Designing a nanobody against a Lactobacillus acylphosphatase

Some protein surfaces ask a binder to do two jobs at once. This one, on an acylphosphatase from an unclassified Lactobacillus, sets greasy side chains beside exposed backbone and a polar corner carrying a negative charge. A binder has to bury the greasy part without stranding polar groups, and satisfy the polar part without spoiling the fit next door.

The binder is a nanobody, a single antibody domain that makes most of its contacts through three loops, CDR1, CDR2 and CDR3. Residues in both proteins are numbered sequentially along the chains shown.

Target, acylphosphatase: METWQLTVSGIVQGVGFRWSVLNLAKQMNICGTVCNNSDQTVTITLQTSLDRVNQFCTELPQKISQFARITKIHKEKLTNVAKMSSFHVLY
Starting nanobody: QVQLVESGGGLVQVGGSLRLSCVVSGSDYRILFMGWYRQAPGKRREMVADIFGSGRKNYAGSVKGRFTISRDNAKKTSYLQMNNVKPEDTGVYYCRLFNGDDYWGQGTQVTVSS

Backbone model:
Amino acid sequence: METWQLTVSGIVQGVGFRWSVLNLAKQMNICGTVCNNSDQTVTITLQTSLDRVNQFCTELPQKISQFARITKIHKEKLTNVAKMSSFHVLY
Amino acid sequence: QVQLVESGGGLVQVGGSLRLSCVVSGSDYRILFMGWYRQAPGKRREMVADIFGSGRKNYAGSVKGRFTISRDNAKKTSYLQMNNVKPEDTGVYYCRLFNGDDYWGQGTQVTVSS
Repeated sequence: METWQLTVSGIVQGVGFRWSVLNLAKQMNICGTVCNNSDQTVTITLQTSLDRVNQFCTELPQKISQFARITKIHKEKLTNVAKMSSFHVLY
Repeated sequence: QVQLVESGGGLVQVGGSLRLSCVVSGSDYRILFMGWYRQAPGKRREMVADIFGSGRKNYAGSVKGRFTISRDNAKKTSYLQMNNVKPEDTGVYYCRLFNGDDYWGQGTQVTVSS
């Protein structure tokens, strides 16, 4: 089981973005986290294969509100992460 | 069993400095996220600062430029350096850790006196 961290740039705070991330992760049955950053980006953690991370990234722009906009997604693989049993919004 | 032990709280004068520490024990898993939160009497708990395993740091607007979060991965310790403290910084400060599960410390009191 791989764990991937995404840093998402754009208009992604105050526009329902974290809820769209949560809903898509649940739809795809992916555990992980989402958290707003103080620099206006969002950190998403997905515990799944790279192929499913790529699918998530392809689908996410189509699931977010008309007021949200993704301009960049940076991916990083993490190691030695405990298995998660759900998707968490970290406030 | 994961344990979070905060230390460094106490009384500090307005404009002064204080350093909080949070030591994590009982887990060998990667720490994805560590944070400091505070709660003043009669108010809800609020985020003060957090730091991801990548080193990315986030701050509440009210503390940006005055507080600095850091972590020492080898010691599994998070630090909150509080500079130029104000009366509104008074409260109980809680350490938080997320490693796949969410853990909170029991809190340490910070009191800013004028």

All the structures here are computed, and so are the outcomes: each change in binding is judged by a structure prediction model's view of the interface, with no laboratory measurement behind it.

In the starting model, CDR1 lies along target residues Leu78 to Ala82, CDR2 covers the polar corner at Asn37, Ser38 and Asp39 as well as Cys35 and Thr43, and CDR3 reaches Thr33, Met84, His88 and Leu90. Each candidate below changes the current lead, which is replaced only when a candidate is predicted to beat it.

1. Is Tyr59→Asn an upgrade? No, the prediction makes it a sidegrade, and the starting design stays in the lead. Tyr59, at the end of CDR2, only grazes the target's Ser38. The smaller, polar Asn59 isn't placed with confidence. Probably little changes because the tyrosine side chain was contributing little to begin with.

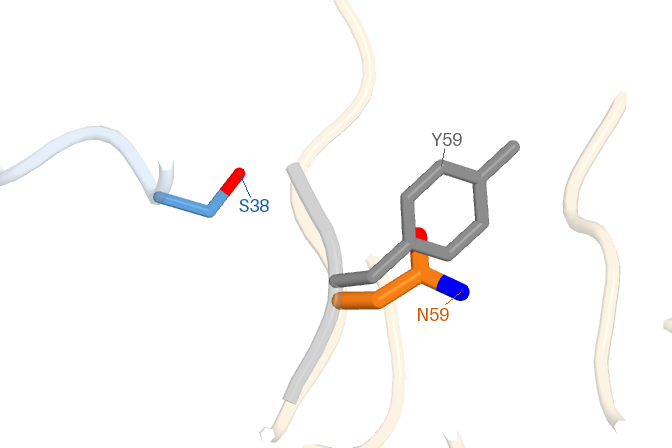
Close-up of Tyr59→Asn near target residue Ser38, with the old side chain in gray, the new one in orange and the target's residue in blue. In every panel, a dashed line is a polar contact in that particular model; the text goes by what most predictions agree on, which may be fewer bonds.

2. Where does the Tyr29→Ile candidate stand relative to the current lead in binding the target? Behind it, by prediction, so the lead is unchanged. Tyr29 in CDR1 lies against the target's Val81 and Ala82. Isoleucine is also greasy, but it lacks the aromatic ring, and the model can't settle on a position for it. A likely reading is that this shallow patch suits a broad, flat side chain better than a branched one.

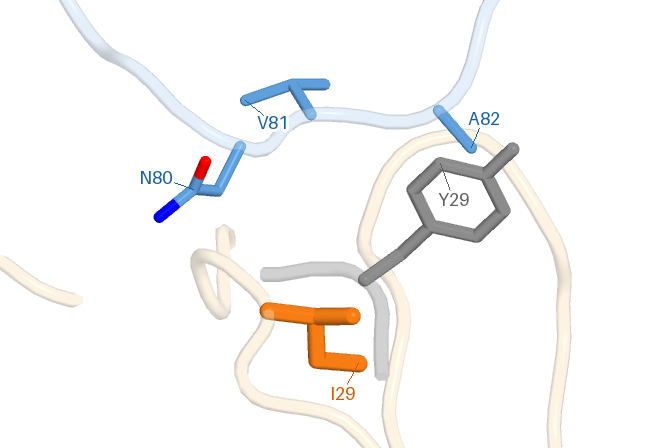
Close-up of Tyr29→Ile, with target residues Asn80, Val81 and Ala82.

3. What does Tyr29→Gln + Asn58→Gln do to the strength of the complex? It is predicted to weaken it, and the lead stays put. Tyr29 covers Val81 and Ala82, while Asn58 in CDR2 hydrogen-bonds to the target's Asn37 and Ser38, including the backbone of Ser38. Neither glutamine gets a dependable position. Gln58 keeps asparagine's amide but on a longer chain, which may not suit so close a contact. The two mutations came together, so the loss can't be assigned to either.

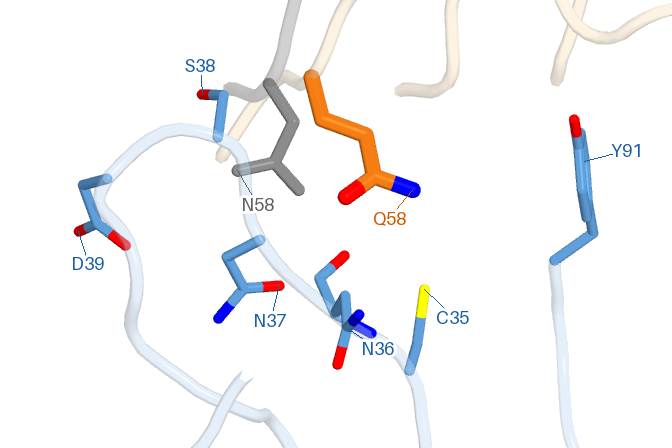
Close-up of Asn58→Gln, with target residues Cys35, Asn36, Asn37, Ser38, Asp39 and Tyr91.

4. Does the Arg56→Tyr candidate weaken or strengthen the nanobody's association with the target? Neither, according to the prediction, and the lead carries on unchanged. Arg56 in CDR2 rests on the target's Asn37 and forms a salt bridge with Asp39. Tyr56 gives up the charge pairing but touches both of those residues. Its aromatic surface plausibly makes up for the lost salt bridge.

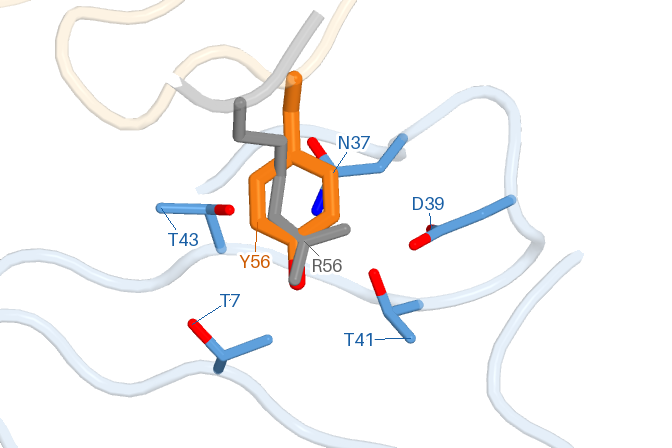
Close-up of Arg56→Tyr, with target residues Thr7, Asn37, Asp39, Thr41 and Thr43.

5. Would swapping the current lead for the Ser54→Lys candidate improve the hit? No, it's a lateral move in the prediction, and the lead is kept. Ser54 in CDR2 sits at the edge of the interface, just within reach of the target's Gln5. Lys54 stretches out to form a salt bridge with Glu76. Phe52 also gains contact with Leu90, and Asn58 gains a hydrogen bond to the backbone of Asn36. The contacts alone don't explain why these additions bring no predicted benefit.

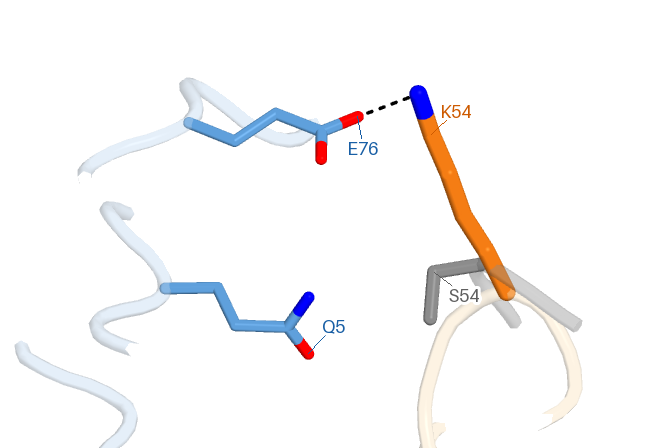
Close-up of Ser54→Lys, with target residues Gln5 and Glu76.

6. Is Arg56→Lys + Asn58→Asp an upgrade? No, it is a predicted downgrade, and the lead holds. Arg56 pairs with the target's Asp39, and Asn58 hydrogen-bonds to Asn37 and Ser38. Lys56 keeps the positive charge and Asp58 is close to asparagine in size, yet neither is modelled with confidence. Asp58 does bring a negative charge into a corner that already holds Asp39, which may be unfavorable, but the pair doesn't show which mutation does the harm.

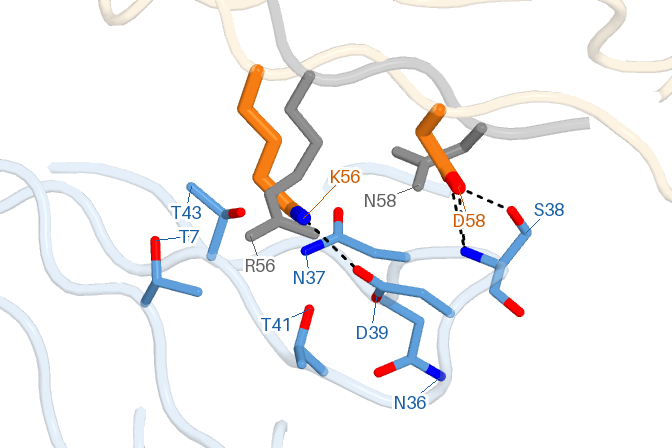
Close-up of Asn58→Asp and Arg56→Lys, with target residues Thr7, Asn36, Asn37, Ser38, Asp39, Thr41 and Thr43.

7. Where does the Arg30→Ser + Arg56→Ser candidate stand against the current lead? Behind it, the model predicts, so nothing is carried forward. Arg30 in CDR1 lies over the target's Leu78, Asn80 and Val81, and its side chain hydrogen-bonds to the backbone of Thr79. Arg56 holds Asp39. Both serines are left without a trustworthy placement. Two long side chains become very short ones, so lost reach is a fair guess, though the two positions can't be separated here.

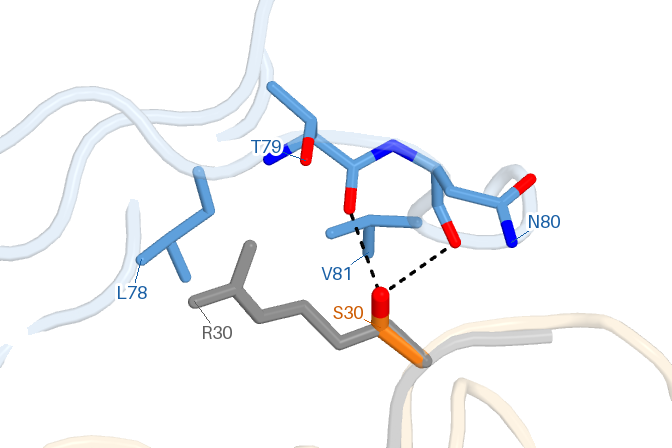
Close-up of Arg30→Ser, with target residues Leu78, Thr79, Asn80 and Val81.

8. What does Arg30→Asn do to the strength of the complex? It is predicted to strengthen it greatly, and this candidate becomes the current lead. Arg30 touches Leu78, Asn80 and Val81. Asn30 drops the contacts with Leu78 and Val81 but keeps the side-chain hydrogen bond to the backbone of Thr79, the backbone-to-backbone bond with Asn80 and the contact with Asn80. Elsewhere, Leu32 now meets Met84, Phe52 meets Gln5, and Ser54 hydrogen-bonds to Gln5. Perhaps a compact, neutral amide does the polar work here without placing a charge beside greasy residues.

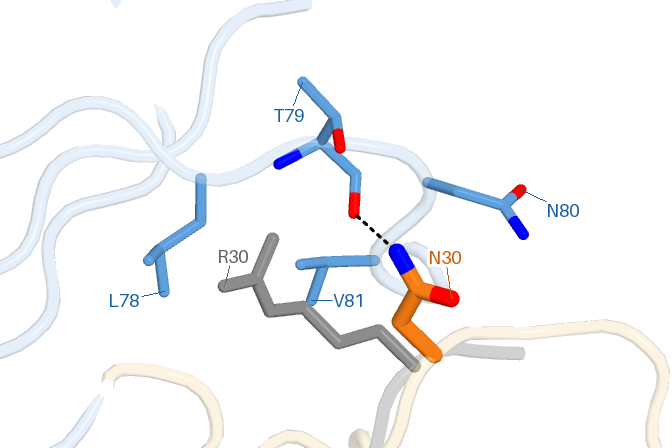
Close-up of Arg30→Asn, with target residues Leu78, Thr79, Asn80 and Val81.

9. Does the Phe52→Ser + Arg96→Ile candidate weaken or strengthen the association with the target? It weakens it severely in the prediction, and the Asn30 design remains the lead. Phe52 in CDR2 covers the target's Gln5, Cys35 and Thr43, while Arg96 in CDR3 hydrogen-bonds to the backbone of Tyr91. Ser52 is too small to fill the phenylalanine's space, and Ile96 can't form a side-chain hydrogen bond. Neither is confidently placed. Both losses probably matter, in unknown shares.

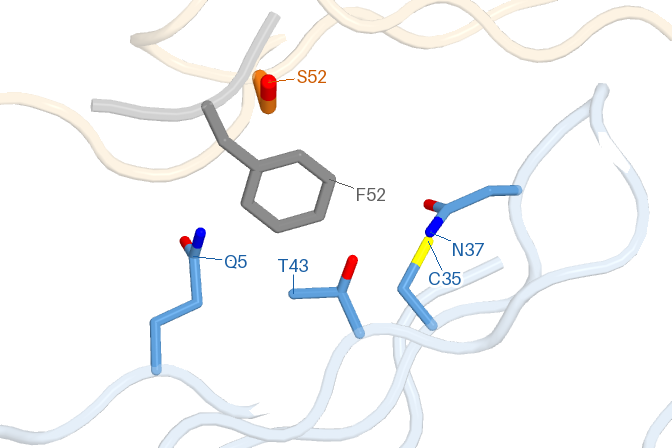
Close-up of Phe52→Ser, with target residues Gln5, Cys35, Asn37 and Thr43.

10. Would swapping the current lead for the Asn58→Leu candidate improve the hit? No, it's a large setback by prediction, and the lead is retained. Asn58 hydrogen-bonds to the target's Asn37 and Ser38. Leucine is similar in size but can't hydrogen-bond through its side chain, and the model finds no reliable position for it. With a single mutation, the loss belongs to this position, and the likely cause is polar groups left without a partner.

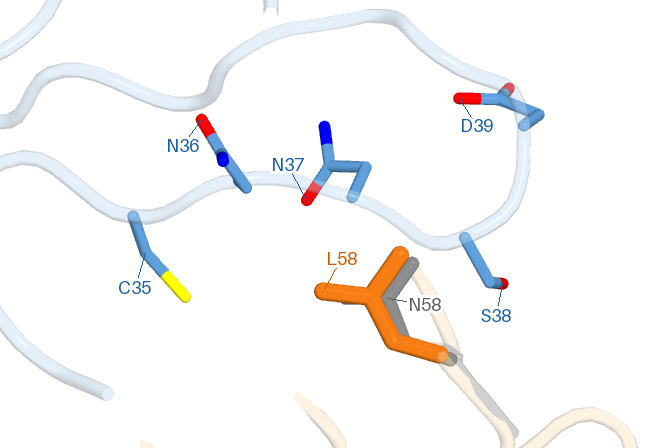
Close-up of Asn58→Leu, with the variant laid onto the earlier design's pose and target residues Cys35, Asn36, Asn37, Ser38 and Asp39.

11. Is Asp28→Ser an upgrade? Yes, a plain one in the prediction, and Ser28 joins Asn30 in the current lead. Residue 28, in CDR1, meets the target through its own backbone, which hydrogen-bonds to Asn80 both before and after the change. The listed contacts therefore don't explain the gain. Removing a negative charge may help, but that is only a possibility.

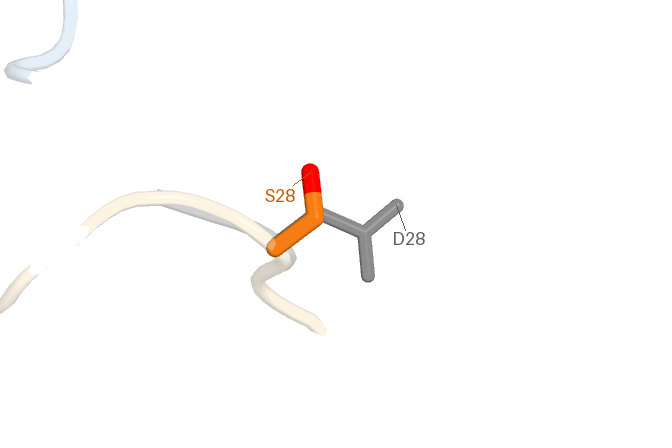
Close-up of Asp28→Ser, where no target residue is close enough to be drawn.

12. Where does the Leu32→His candidate stand relative to the current lead? Behind it, by prediction, so Leu32 stays. This CDR1 residue sits against the target's Thr45 and Met84. His32 keeps both contacts and adds hydrogen bonds to Thr33 and Thr45, yet the candidate still loses ground. One plausible reason is that burying a polar ring beside a greasy residue costs more than the new bonds return.

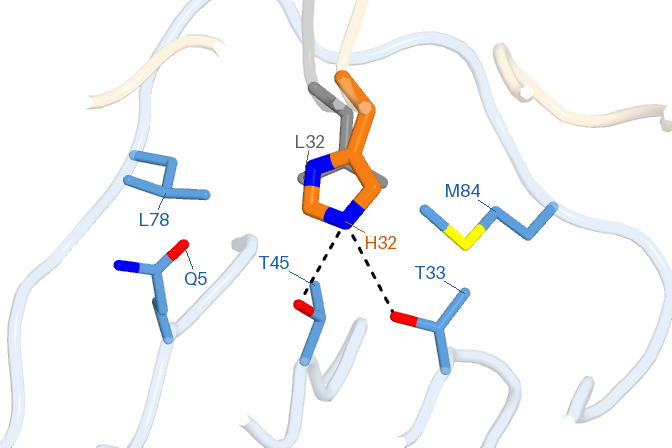
Close-up of Leu32→His, with target residues Gln5, Thr33, Thr45, Leu78 and Met84.

13. What does Tyr29→Arg + Asn58→Ser do to the strength of the complex? It is predicted to weaken it badly, and the lead is untouched. Tyr29 now covers the target's Asn80, Val81 and Ala82, and Asn58 still bonds with Asn37 and Ser38. Neither replacement is positioned with any certainty. Ser58 is polar but shorter than asparagine, so it may fall short of those partners. Arg29 swaps an aromatic ring for a charge, and the damage can't be divided between the two.

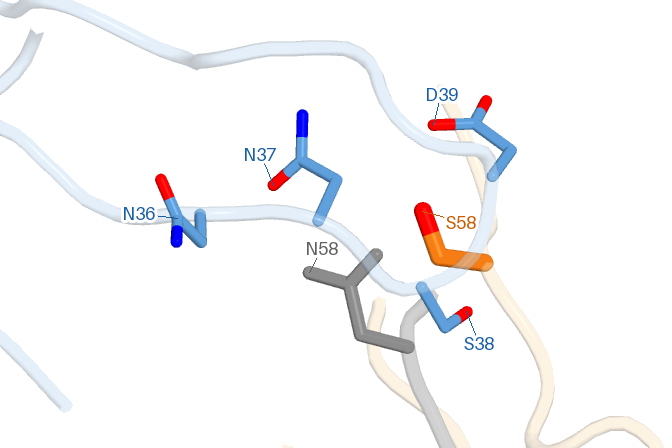
Close-up of Asn58→Ser, with target residues Asn36, Asn37, Ser38 and Asp39.

14. Does the Leu32→Phe + Asn99→Gln candidate weaken or strengthen the association with the target? It strengthens it, the model predicts, and both mutations enter the current lead. Leu32 touches Thr45 and Met84, whereas Phe32 reaches Thr33, Thr45, Leu78, Val81 and Met84. In CDR3, residue 99 only skims Ala82, as asparagine or as glutamine. The larger aromatic ring is the likelier source of the gain, but the mutations weren't tested apart.

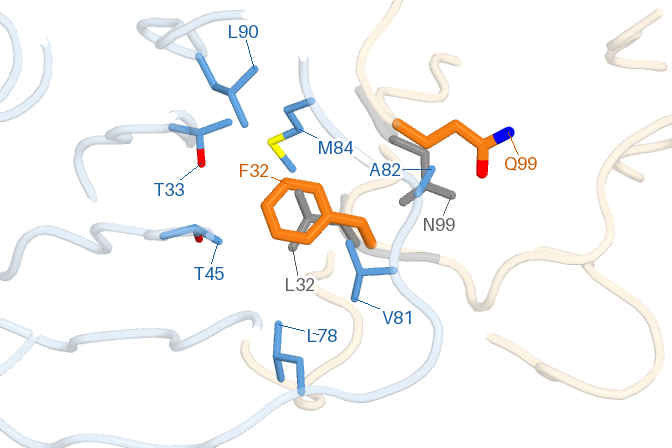
Close-up of Leu32→Phe and Asn99→Gln, with target residues Thr33, Thr45, Leu78, Val81, Ala82, Met84 and Leu90.

15. Would swapping the current lead for the Arg96→Met candidate improve the hit? No, it's a predicted setback, and Arg96 stays. The arginine side chain hydrogen-bonds to the backbone of the target's Tyr91. Met96 is also long and flexible but can't replace that bond, and it settles into no lasting contact. Phe33 gains contact with Cys35, which evidently doesn't compensate. The lost hydrogen bond is the simplest explanation.

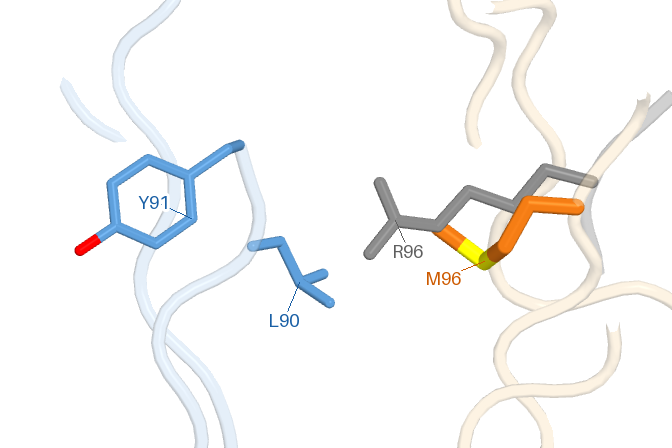
Close-up of Arg96→Met, with target residues Leu90 and Tyr91.

16. Is Arg96→His an upgrade? No, a downgrade in the prediction, so the lead again keeps its arginine. Histidine can hydrogen-bond, but His96 makes no stable contact with the target, and the bond to the backbone of Tyr91 disappears. A new hydrogen bond from the binder's Asp102 to the target's His88 doesn't rescue it. Histidine is shorter than arginine, so it may simply not reach.

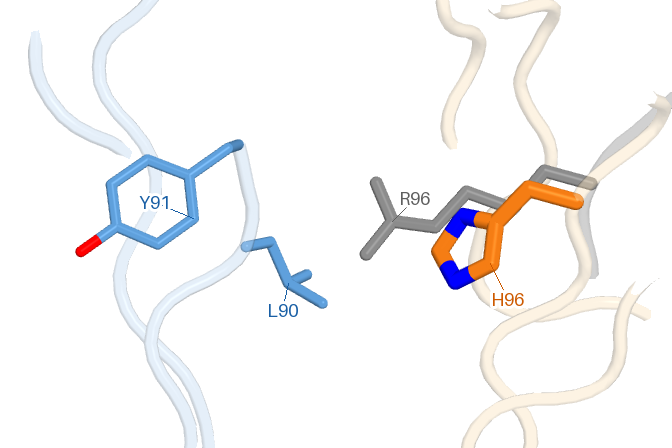
Close-up of Arg96→His, with target residues Leu90 and Tyr91.

17. Where does the Phe98→Leu candidate stand relative to the current lead? Far behind it, by prediction, and Phe98 is kept. This CDR3 phenylalanine touches the target's Thr33, Met84, His88 and Leu90. Leu98 holds on to only His88 and Leu90. Asn58 also loses its hydrogen bond to Ser38, and Arg96 loses its bond to the backbone of Tyr91. Leucine is greasy too, so the smaller surface and missing ring probably matter more than any change in polarity.

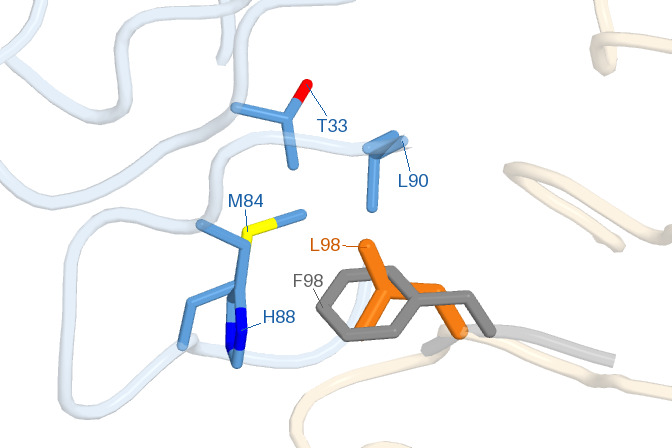
Close-up of Phe98→Leu, with target residues Thr33, Met84, His88 and Leu90.

18. What does Phe33→Asp do to the strength of the complex? It is predicted to weaken it drastically, and the lead stands. Phe33 in CDR1 rests on the target's Leu90. Asp33 is smaller and negatively charged, and the model offers no convincing position for it. A charge in place of an aromatic ring beside leucine is a likely reason for the loss.

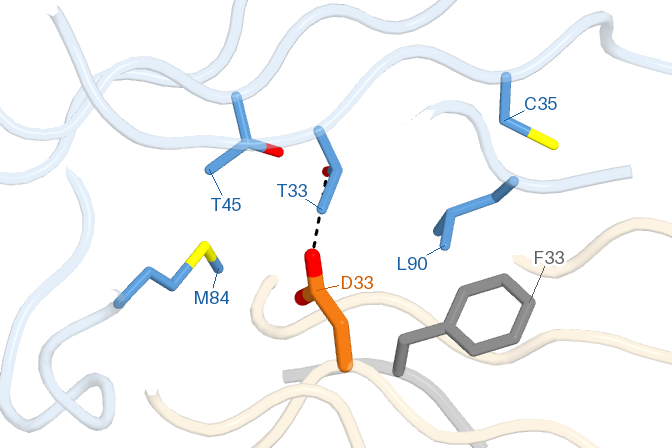
Close-up of Phe33→Asp, with target residues Thr33, Cys35, Thr45, Met84 and Leu90.

The best design overall is therefore the one carrying Asp28→Ser, Arg30→Asn, Leu32→Phe and Asn99→Gln, and it is predicted to bind far better than the starting nanobody.

Final nanobody: QVQLVESGGGLVQVGGSLRLSCVVSGSSYNIFFMGWYRQAPGKRREMVADIFGSGRKNYAGSVKGRFTISRDNAKKTSYLQMNNVKPEDTGVYYCRLFQGDDYWGQGTQVTVSS

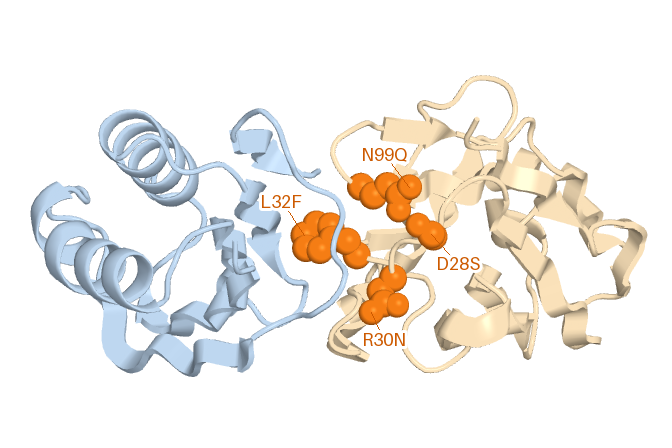
The whole final complex, with the target in pale blue, the binder in pale orange and the side chains that differ from the start as orange spheres.

What does this target want from a binder? Above all, the predictions favor aromatic side chains over its greasy surface. Phe98 is the clearest case, since even leucine costs a great deal there. Phe33 belongs beside Leu90, where aspartate does badly. Tyr29 suits Val81 and Ala82 better than isoleucine does. At position 32, phenylalanine looks better than leucine, though it arrived with a second mutation, and histidine does worse despite its extra hydrogen bonds. Phe52 is probably valuable too, but it was only tested alongside a change at Arg96.

The polar contacts call for closer matching. The predictions favor asparagine at 58, facing Asn37 and Ser38: leucine fails there on its own, and glutamine, aspartate and serine all appear in losing pairs. They favor arginine at 96, where neither methionine nor histidine keeps the bond to the backbone of Tyr91. At position 30, a short neutral asparagine is strongly preferred to arginine, while serine there remains unresolved because it was tested only in a pair.

Other positions are more forgiving. Tyrosine can stand in for Arg56 near Asp39, and changes at 54 and 59 make little predicted difference. Serine is favored over aspartate at 28, for reasons the contacts don't reveal. The main things to avoid are charge or lost aromatic surface against the greasy patch, and side chains that leave Ser38 or the backbone of Tyr91 without a partner. A new salt bridge or hydrogen bond is no guarantee of a better binder, even in the model.